The target is an O-methyltransferase from Rhodococcus.

Target sequence: MTTPGPISATETRLAGTFDERSAGDKLASVMARTVGAKRVLIVDPVDGESTAHAVRAVGPRGRVVTLVATEAAADTVRSSLDEELAARVDLMVGEPLTTLARIRADDDSLFGVIDLHLRRIARDGPVDAGAQYVEWALVLGRPGTVLIADGVVGDGAVDTDGPAGDTLRAMLNLVAAHPRLDGTAVQTVGVHGRDGLLLAVITD

Starting nanobody, numbered sequentially along the chain: QVQLVESGGGLVQPRGSLRLSCAASGFTVRDAITSWYRQAPGKEREMVSTISPYTGSTNYSDSVKGRFTISRDNAKNTVYLHMNSLKPEDTAVYYCNAALGRSGPWGQGTQVTVSS

A model of the two together, with the target as the first chain:
Amino acid sequence: MTTPGPISATETRLAGTFDERSAGDKLASVMARTVGAKRVLIVDPVDGESTAHAVRAVGPRGRVVTLVATEAAADTVRSSLDEELAARVDLMVGEPLTTLARIRADDDSLFGVIDLHLRRIARDGPVDAGAQYVEWALVLGRPGTVLIADGVVGDGAVDTDGPAGDTLRAMLNLVAAHPRLDGTAVQTVGVHGRDGLLLAVITD
Amino acid sequence: QVQLVESGGGLVQPRGSLRLSCAASGFTVRDAITSWYRQAPGKEREMVSTISPYTGSTNYSDSVKGRFTISRDNAKNTVYLHMNSLKPEDTAVYYCNAALGRSGPWGQGTQVTVSS
Repeated sequence: MTTPGPISATETRLAGTFDERSAGDKLASVMARTVGAKRVLIVDPVDGESTAHAVRAVGPRGRVVTLVATEAAADTVRSSLDEELAARVDLMVGEPLTTLARIRADDDSLFGVIDLHLRRIARDGPVDAGAQYVEWALVLGRPGTVLIADGVVGDGAVDTDGPAGDTLRAMLNLVAAHPRLDGTAVQTVGVHGRDGLLLAVITD
Repeated sequence: QVQLVESGGGLVQPRGSLRLSCAASGFTVRDAITSWYRQAPGKEREMVSTISPYTGSTNYSDSVKGRFTISRDNAKNTVYLHMNSLKPEDTAVYYCNAALGRSGPWGQGTQVTVSS
């Protein structure tokens, strides 16, 4: 599922070249390889593509933790993983804001890449849910952790009045103002469209 | 030095109420995700409630929704847990935690006992 509008034939070719079904599916995995991350956190993805790419990137001694809100979403993530990949994914089902707090209590291990997916909460969540995801990323990351958020354009919603736009803007404004984050936006493409992504690093 | 001190626990009858306090020193509670957790004997520590630093939004576990309320008093640098309609299964040691980036303090805990 993508929310971006149609892309050009040139953009379609680029997406196919890099095997990106949804915009940004591979960014977390590329960043995990770049910073040598052994643990990647993926929050609220709509499918299993970013999880599958990330677990390949962290290697046989690494792990990916993926948080989904429902069993249906969990089934979708599982469908992208063979047995070897699945053995290195910790798939946690429940409201992600609750699950994030549990990770804090149960495990002091810190993530080198944190990949936030905003589409569900922009559509259905409270207006500050995206900002809360960023707040938890600052807790669960360390200096040098790469923070990625997809869906920041929201098929144009970021430019309109309404709950989805309010959610996206609240998150972006927090990142822009936060003294521990240095971030920028990038445009990526997938076979079914393009989207904007936040790319940031935790600085202290 | 960064510290959290819980208080307000005690023995209470079913359907009673208590207010727990988590007083912070050495940092400002507004800057941290502050959470209440609880641990009953022989059980794992579980999340009860959180309050966010920038948004002020609150989240609750399903077991306490509608009965417990987390709040923050920035002037007193204190976070509260208002517990209503208490049940024997709420008996536990209650801990507060402040997430200040990479790590943050835990309190020593305060015992809540709901008589059966």

All structures and binding effects here are computed predictions, and none is an experimental measurement.

The T28S and G101S variant is predicted to bind far less avidly than the starting design, our first reference. Binder Thr28 in CDR1 has no steady target contact, and Gly101 in CDR3 only grazes target Leu138, Val139 and Arg180. The variant cannot be placed with confidence, and such sparse contacts do not explain why.

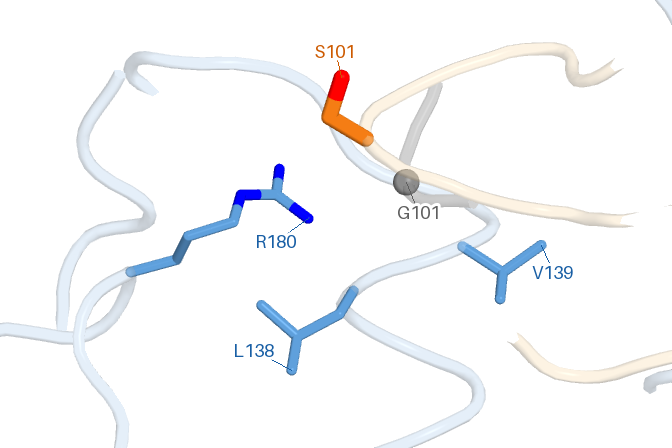
G101S beside target Leu138, Val139 and Arg180, with the old side chain in gray, the new one in orange and target residues in blue. Here and below, any dashes link polar atoms that lie close in one sampled model; the discussion ignores those that don't recur across predictions.

For the Y54F variant, predicted binding deteriorates. Binder Tyr54 in CDR2 rests against target Glu135, Leu174 and His178, and hydrogen-bonds to Glu135 through its backbone and to His178 through its side chain. Phenylalanine keeps the ring but lacks the hydroxyl, and no reliable pose emerges. The bond to His178 may matter in this particular design.

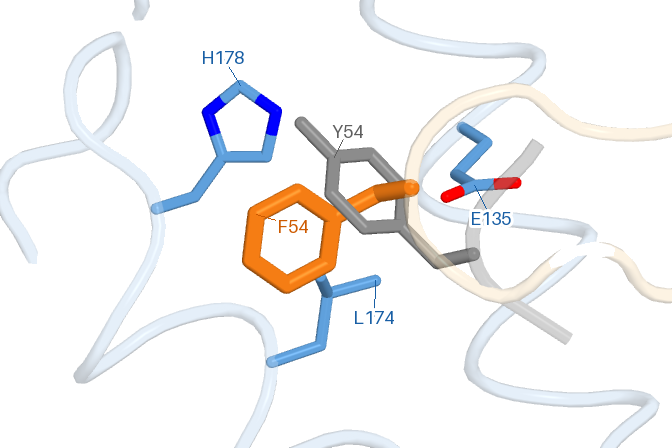
Y54F with target Glu135, Leu174 and His178.

Adding S52A and T55M to the binder is expected to make binding much weaker. In CDR2, Ser52 hydrogen-bonds to target Gln132 and Glu135, while Thr55 bonds to and leans on target Asp128. Both swaps remove a hydroxyl from a polar patch, a plausible reason why the variant finds no dependable pose, though their effects cannot be separated.

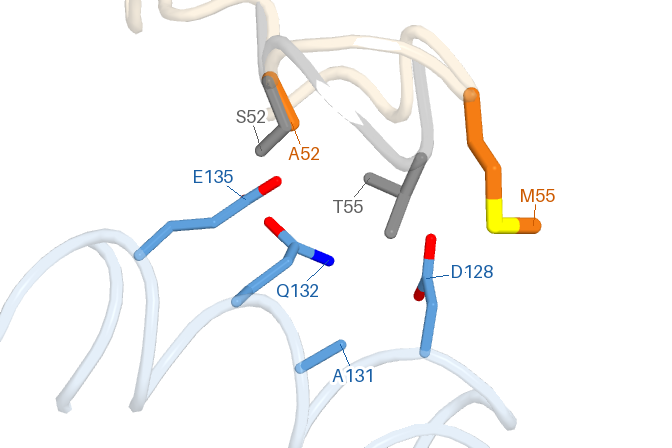
T55M and S52A laid onto the reference pose, near target Asp128, Gln132 and Glu135.

The S57N and N97E variant is expected to bind far less avidly than the reference. Binder Ser57 in CDR2 hydrogen-bonds to target Asp128, and Asn97 in CDR3 just brushes target Arg104. The new pose is uncertain. Asparagine may be too long to replace the serine, or the added charge at 97 may be poorly accommodated despite the nearby arginine.

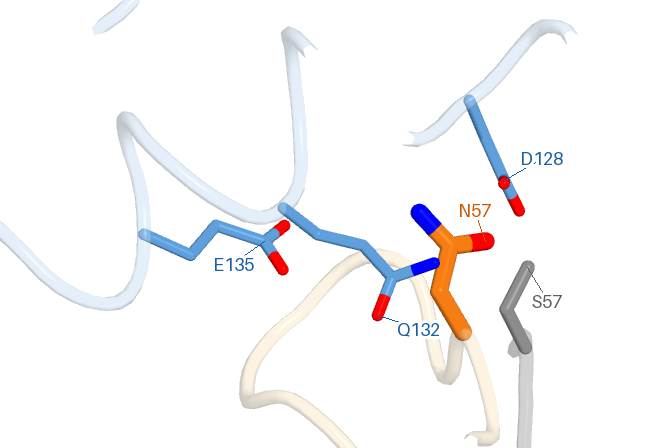
S57N near target Asp128, Gln132 and Glu135.

For the N97K and A99S variant, computed binding deteriorates sharply, and no trustworthy pose remains. Both swaps are in CDR3. Lysine brings a positive charge near target Arg104, and serine puts a hydroxyl where binder Ala99 meets the hydrophobic target Val139. Either could be costly. Both charges have now fared badly at 97, but each time alongside another swap.

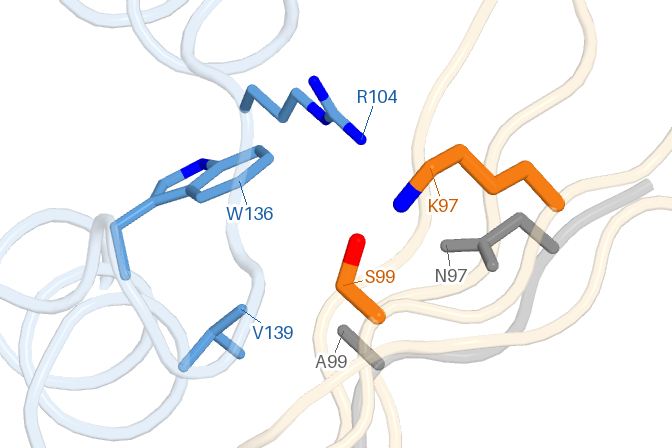
A99S and N97K with target Arg104, Trp136 and Val139.

Adding P53G and R102G should leave predicted binding about the same. Binder Pro53 in CDR2 sits against target Glu135, and binder Arg102 in CDR3 against target Leu110. The glycines trade these contacts for backbone hydrogen bonds, Gly53 to Glu135 and Gly102 to the backbone of target Val139. Binder Thr55 also stops leaning on Asp128 and now bonds to and rests on Glu135. Gains and losses seem to cancel, and the reference stays.

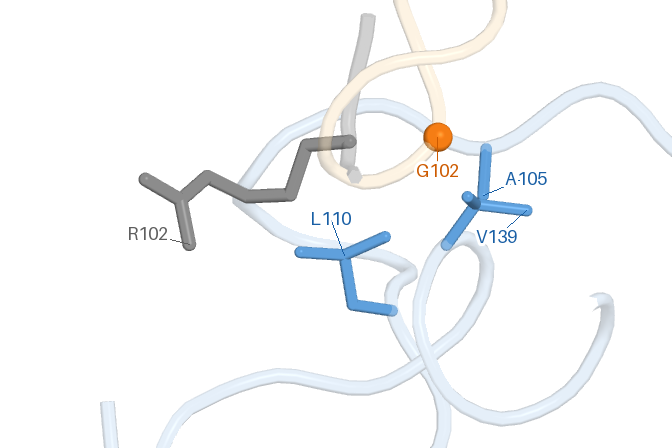
R102G near target Ala105, Leu110 and Val139, with the earlier binder laid onto the new pose.

The S52T variant is predicted to bind more avidly, and it becomes the reference. Binder Thr52 gives up the serine's hydrogen bond to target Gln132, keeps the one to Glu135, and now also presses against that glutamate. Around it, binder Thr55 gains a bond to Glu135, Ser57 settles against target Asp128, and Arg102 reaches target Asp108. Binder Ile33 and Pro53 ease away from Glu135, as Thr55 does from Asp128. Since this swap comes alone, it earns the credit: the extra methyl probably improves the fit while the hydroxyl goes on serving the carboxylate.

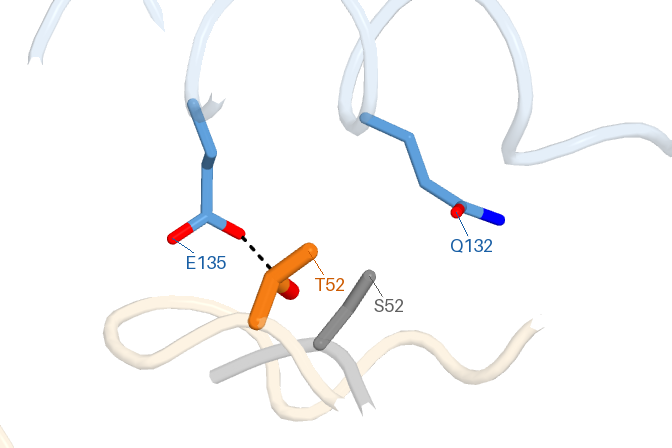
S52T with target Gln132 and Glu135.

For the S57R and R102G variant, predicted binding falls steeply, with no convincing pose. Binder Ser57 bonds to target Asp128 and fits against it and Gln132, while binder Arg102 lies against target Asp108 and Leu110. R102G was tolerated in an earlier pairing, so suspicion leans toward S57R. Arginine complements aspartate in charge but may be too large here, which would also fit the S57N result.

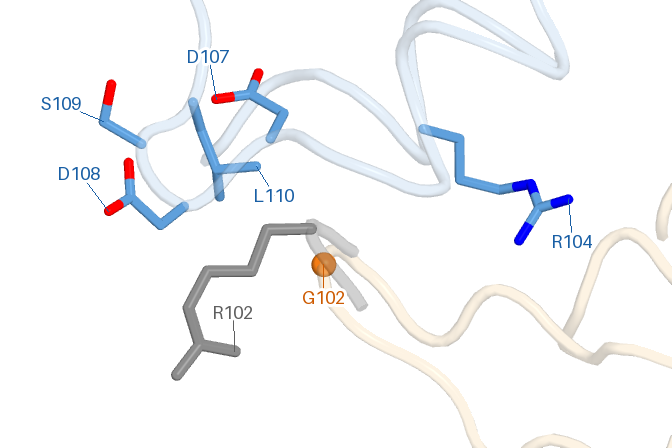
R102G laid onto the reference pose, near target Arg104, Asp108 and Leu110.

Adding G101S and S103G in CDR3 is expected to make binding tighter, and both swaps are carried forward. Binder Gly101 lightly touches target Arg104, Leu110 and Val139; Ser101 is similarly loose, near Leu110, Leu138, Val139, Gly141 and Arg180. Position 103 skims target Arg104 before and after, and as glycine also Asp108. Binder Arg102 actually loses its packing on Asp108 and Leu110, so contacts do not account for the gain. Moving the flexible glycine may let the loop take a better shape. G101S also appeared in the first variant, so its effect depends on its company or was masked there.

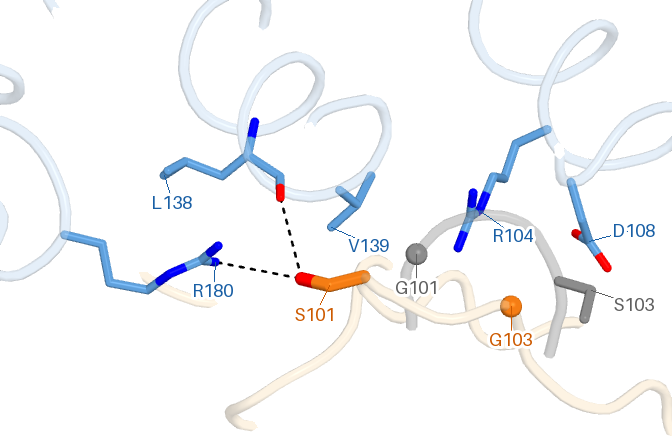
G101S and S103G with target Arg104, Asp108, Leu138, Val139 and Arg180.

The L100R and R102T variant is predicted to bind more avidly, and it takes over as the reference. In CDR3, binder Arg100 keeps the backbone hydrogen bond that Leu100 makes to target Arg104, and position 102 only grazes that same residue, whether as arginine or threonine. With the contacts essentially unchanged, the cause is unclear, and neither swap can be singled out.

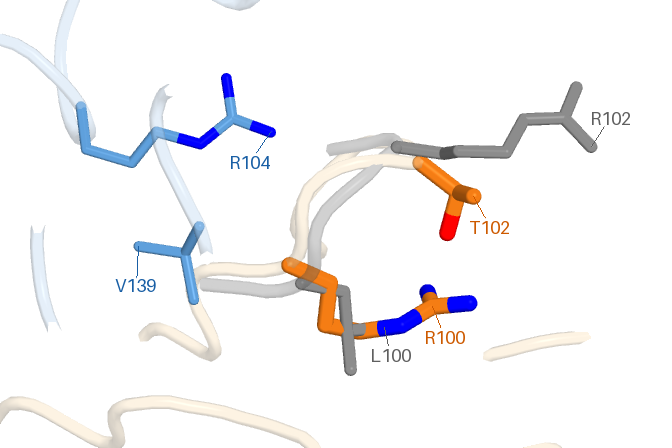
L100R and R102T near target Arg104 and Val139.

For the S101R and G104P variant, modelled binding deteriorates. Binder Ser101, which in the current reference nestles against target Val139, becomes an arginine making only glancing contact with target Ala105, Asp106, Asp107, Leu110 and Pro143. Binder Gly104 brushes target Arg104 and Asp108, whereas Pro104 has no lasting contact. Binder Ala99 and Arg100 also lose their hold on target Arg104, and framework Tyr37 its packing on Ala105. A bulky side chain, a rigid proline or both may be pulling CDR3 out of position.

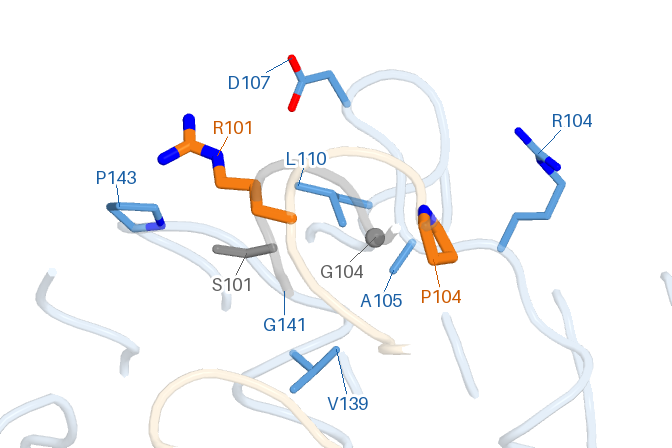
S101R and G104P with target Arg104, Ala105, Asp107, Leu110 and Val139.

Adding I33H and T55H is predicted to make binding much weaker. Binder Ile33 in CDR1 lies against target Trp136 and Val139. Binder Thr55 hydrogen-bonds to target Glu135 through both backbone and side chain, and touches Leu174. With the histidines, the model settles on no clear pose. A polar ring is plausibly a poor substitute both for an aliphatic side chain on a hydrophobic patch and for a compact hydroxyl beside a carboxylate.

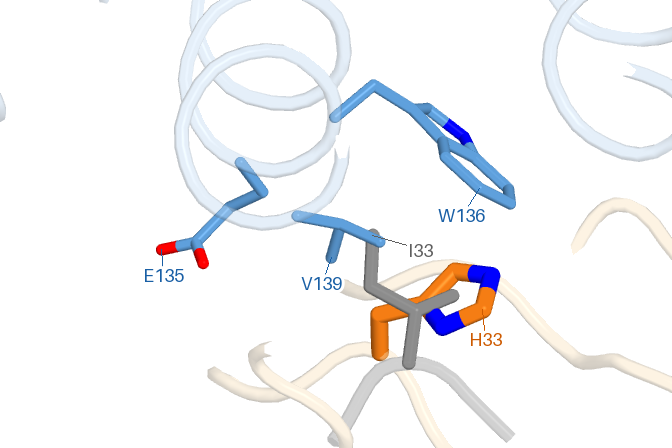
I33H with target Glu135, Trp136 and Val139.

The Y54F variant, made on the current reference, is expected to bind about as well as that design, and the swap is not kept. Here binder Tyr54 packs against target Glu135, Leu174, His178 and Pro179 but has no side-chain hydrogen bond to lose. Phe54 retains the backbone bond to Glu135 and lies against Leu174, Ala177, His178 and Pro179. Compare the earlier Y54F, which removed a bond to His178: the hydroxyl's value seems to depend on whether it has a partner.

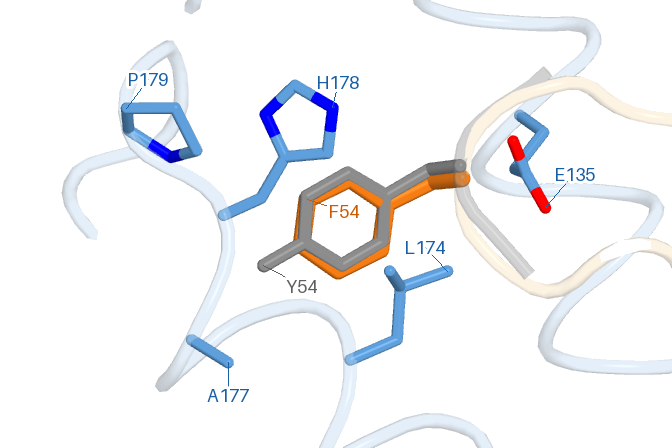
Y54F with target Glu135, Leu174, Ala177, His178 and Pro179.

For the T55K and R100W variant, predicted binding deteriorates greatly, and the pose becomes unreliable. Lysine could in principle pair with target Glu135, but it replaces the short hydroxyl side chain with which binder Thr55 already bonds there. Binder Arg100 holds target Arg104 through its backbone, which a bulky tryptophan might displace. Every variant that replaces Thr55 has fared badly, although none changes it alone.

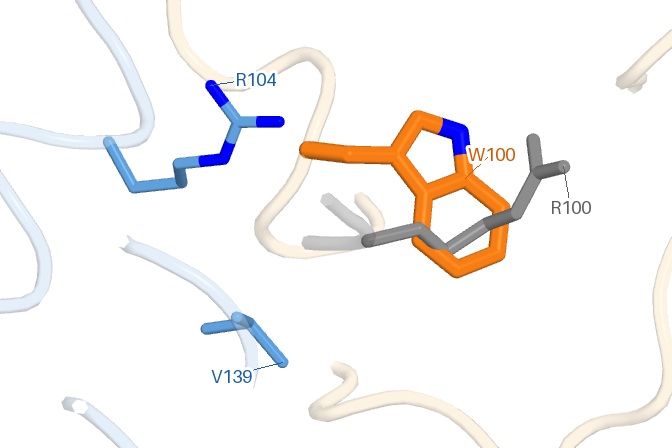
R100W laid onto the reference pose, near target Arg104 and Val139.

Adding T50S and G104A is expected to make binding tighter, and this variant becomes the reference. Binder Thr50 in CDR2 is only marginally in touch with target Ala101, Gln132 and Trp136, and Ser50 has no steady contact. In CDR3, binder Ala104 packs against target Arg104, which the glycine merely brushed, and binder Ala99 gains contact with target Val139. A methyl may fill space at 104 without constraining the backbone as proline does, but T50S could contribute too.

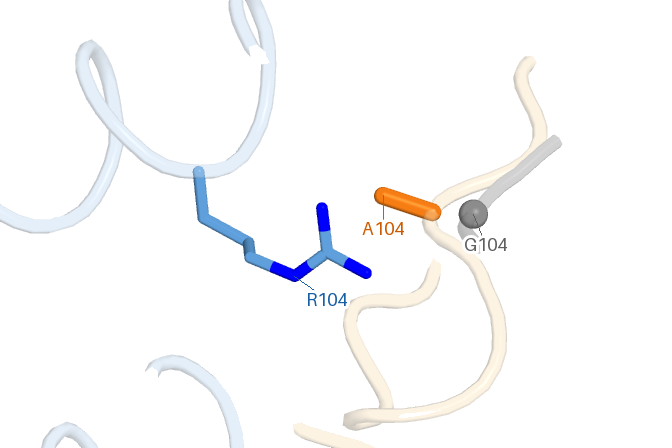
G104A beside target Arg104.

The P53N and Y54G variant is predicted to bind far less avidly than the reference. Binder Pro53 has little contact with target Glu135. Tyr54, however, bonds to Glu135 through its backbone, rests on Leu174 and His178, and now donates a hydrogen bond to the backbone of target Ala177. The variant has no credible pose. Losing the ring is the likelier cause, since Pro53 was replaceable in an earlier pairing, though asparagine may also disturb the loop.

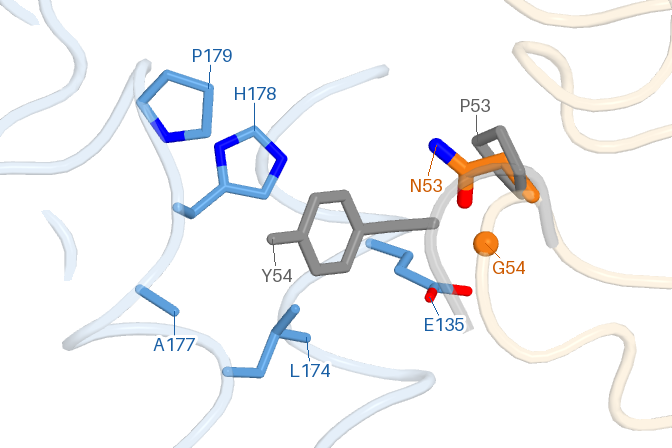
Y54G and P53N with target Glu135, Leu174, Ala177, His178 and Pro179.

The best design overall is therefore the one reached with T50S and G104A, which also carries S52T, L100R, G101S, R102T and S103G. It has a confidently modelled interface and is predicted to bind far better than the starting nanobody.

Final sequence: QVQLVESGGGLVQPRGSLRLSCAASGFTVRDAITSWYRQAPGKEREMVSSITPYTGSTNYSDSVKGRFTISRDNAKNTVYLHMNSLKPEDTAVYYCNAARSTGAPWGQGTQVTVSS

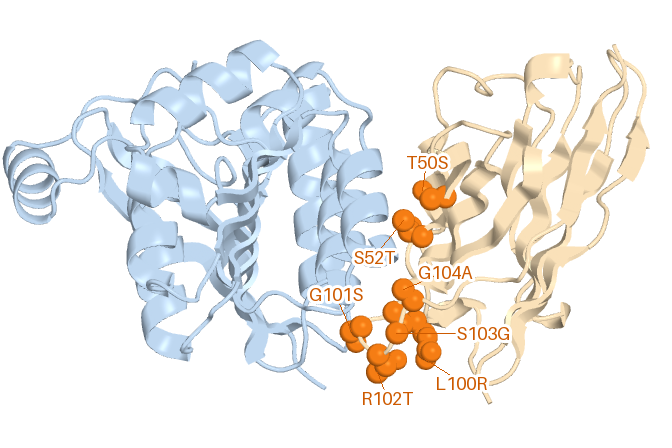
The final complex, with the target in pale blue, the binder in pale orange and side chains that differ from the start as orange spheres.

The predictions favor a binder whose CDR2 meets the target's acidic residues with small hydroxyl side chains: Thr52 and Thr55 at Glu135, and Ser57 at Asp128. Threonine at 52 has the most direct support. Position 54 suits an aromatic ring against target Leu174 and His178, with its backbone bonded to Glu135, and tyrosine is the safer choice.

On the hydrophobic side, the predictions favor aliphatic Ile33 against target Trp136 and Val139, with small residues, Ala99 and Ser101, also meeting Val139. Target Arg104 is held by the backbone of binder position 100 and by binder Ala104. Binder Tyr37, Met47, Asn59 and Trp106 contact target Ala101, Thr98, Leu97 and Ala105 respectively, but were never varied.

The predictions argue against longer side chains at 55 and 57, even with a complementary charge, and against stripping the hydroxyl from 52 or the ring from 54. They also disfavor histidine at 33, a charge at 97, serine at 99, tryptophan at 100, arginine at 101 and proline at 104. Each of these warnings comes from paired swaps, so it applies most firmly to the combination tested.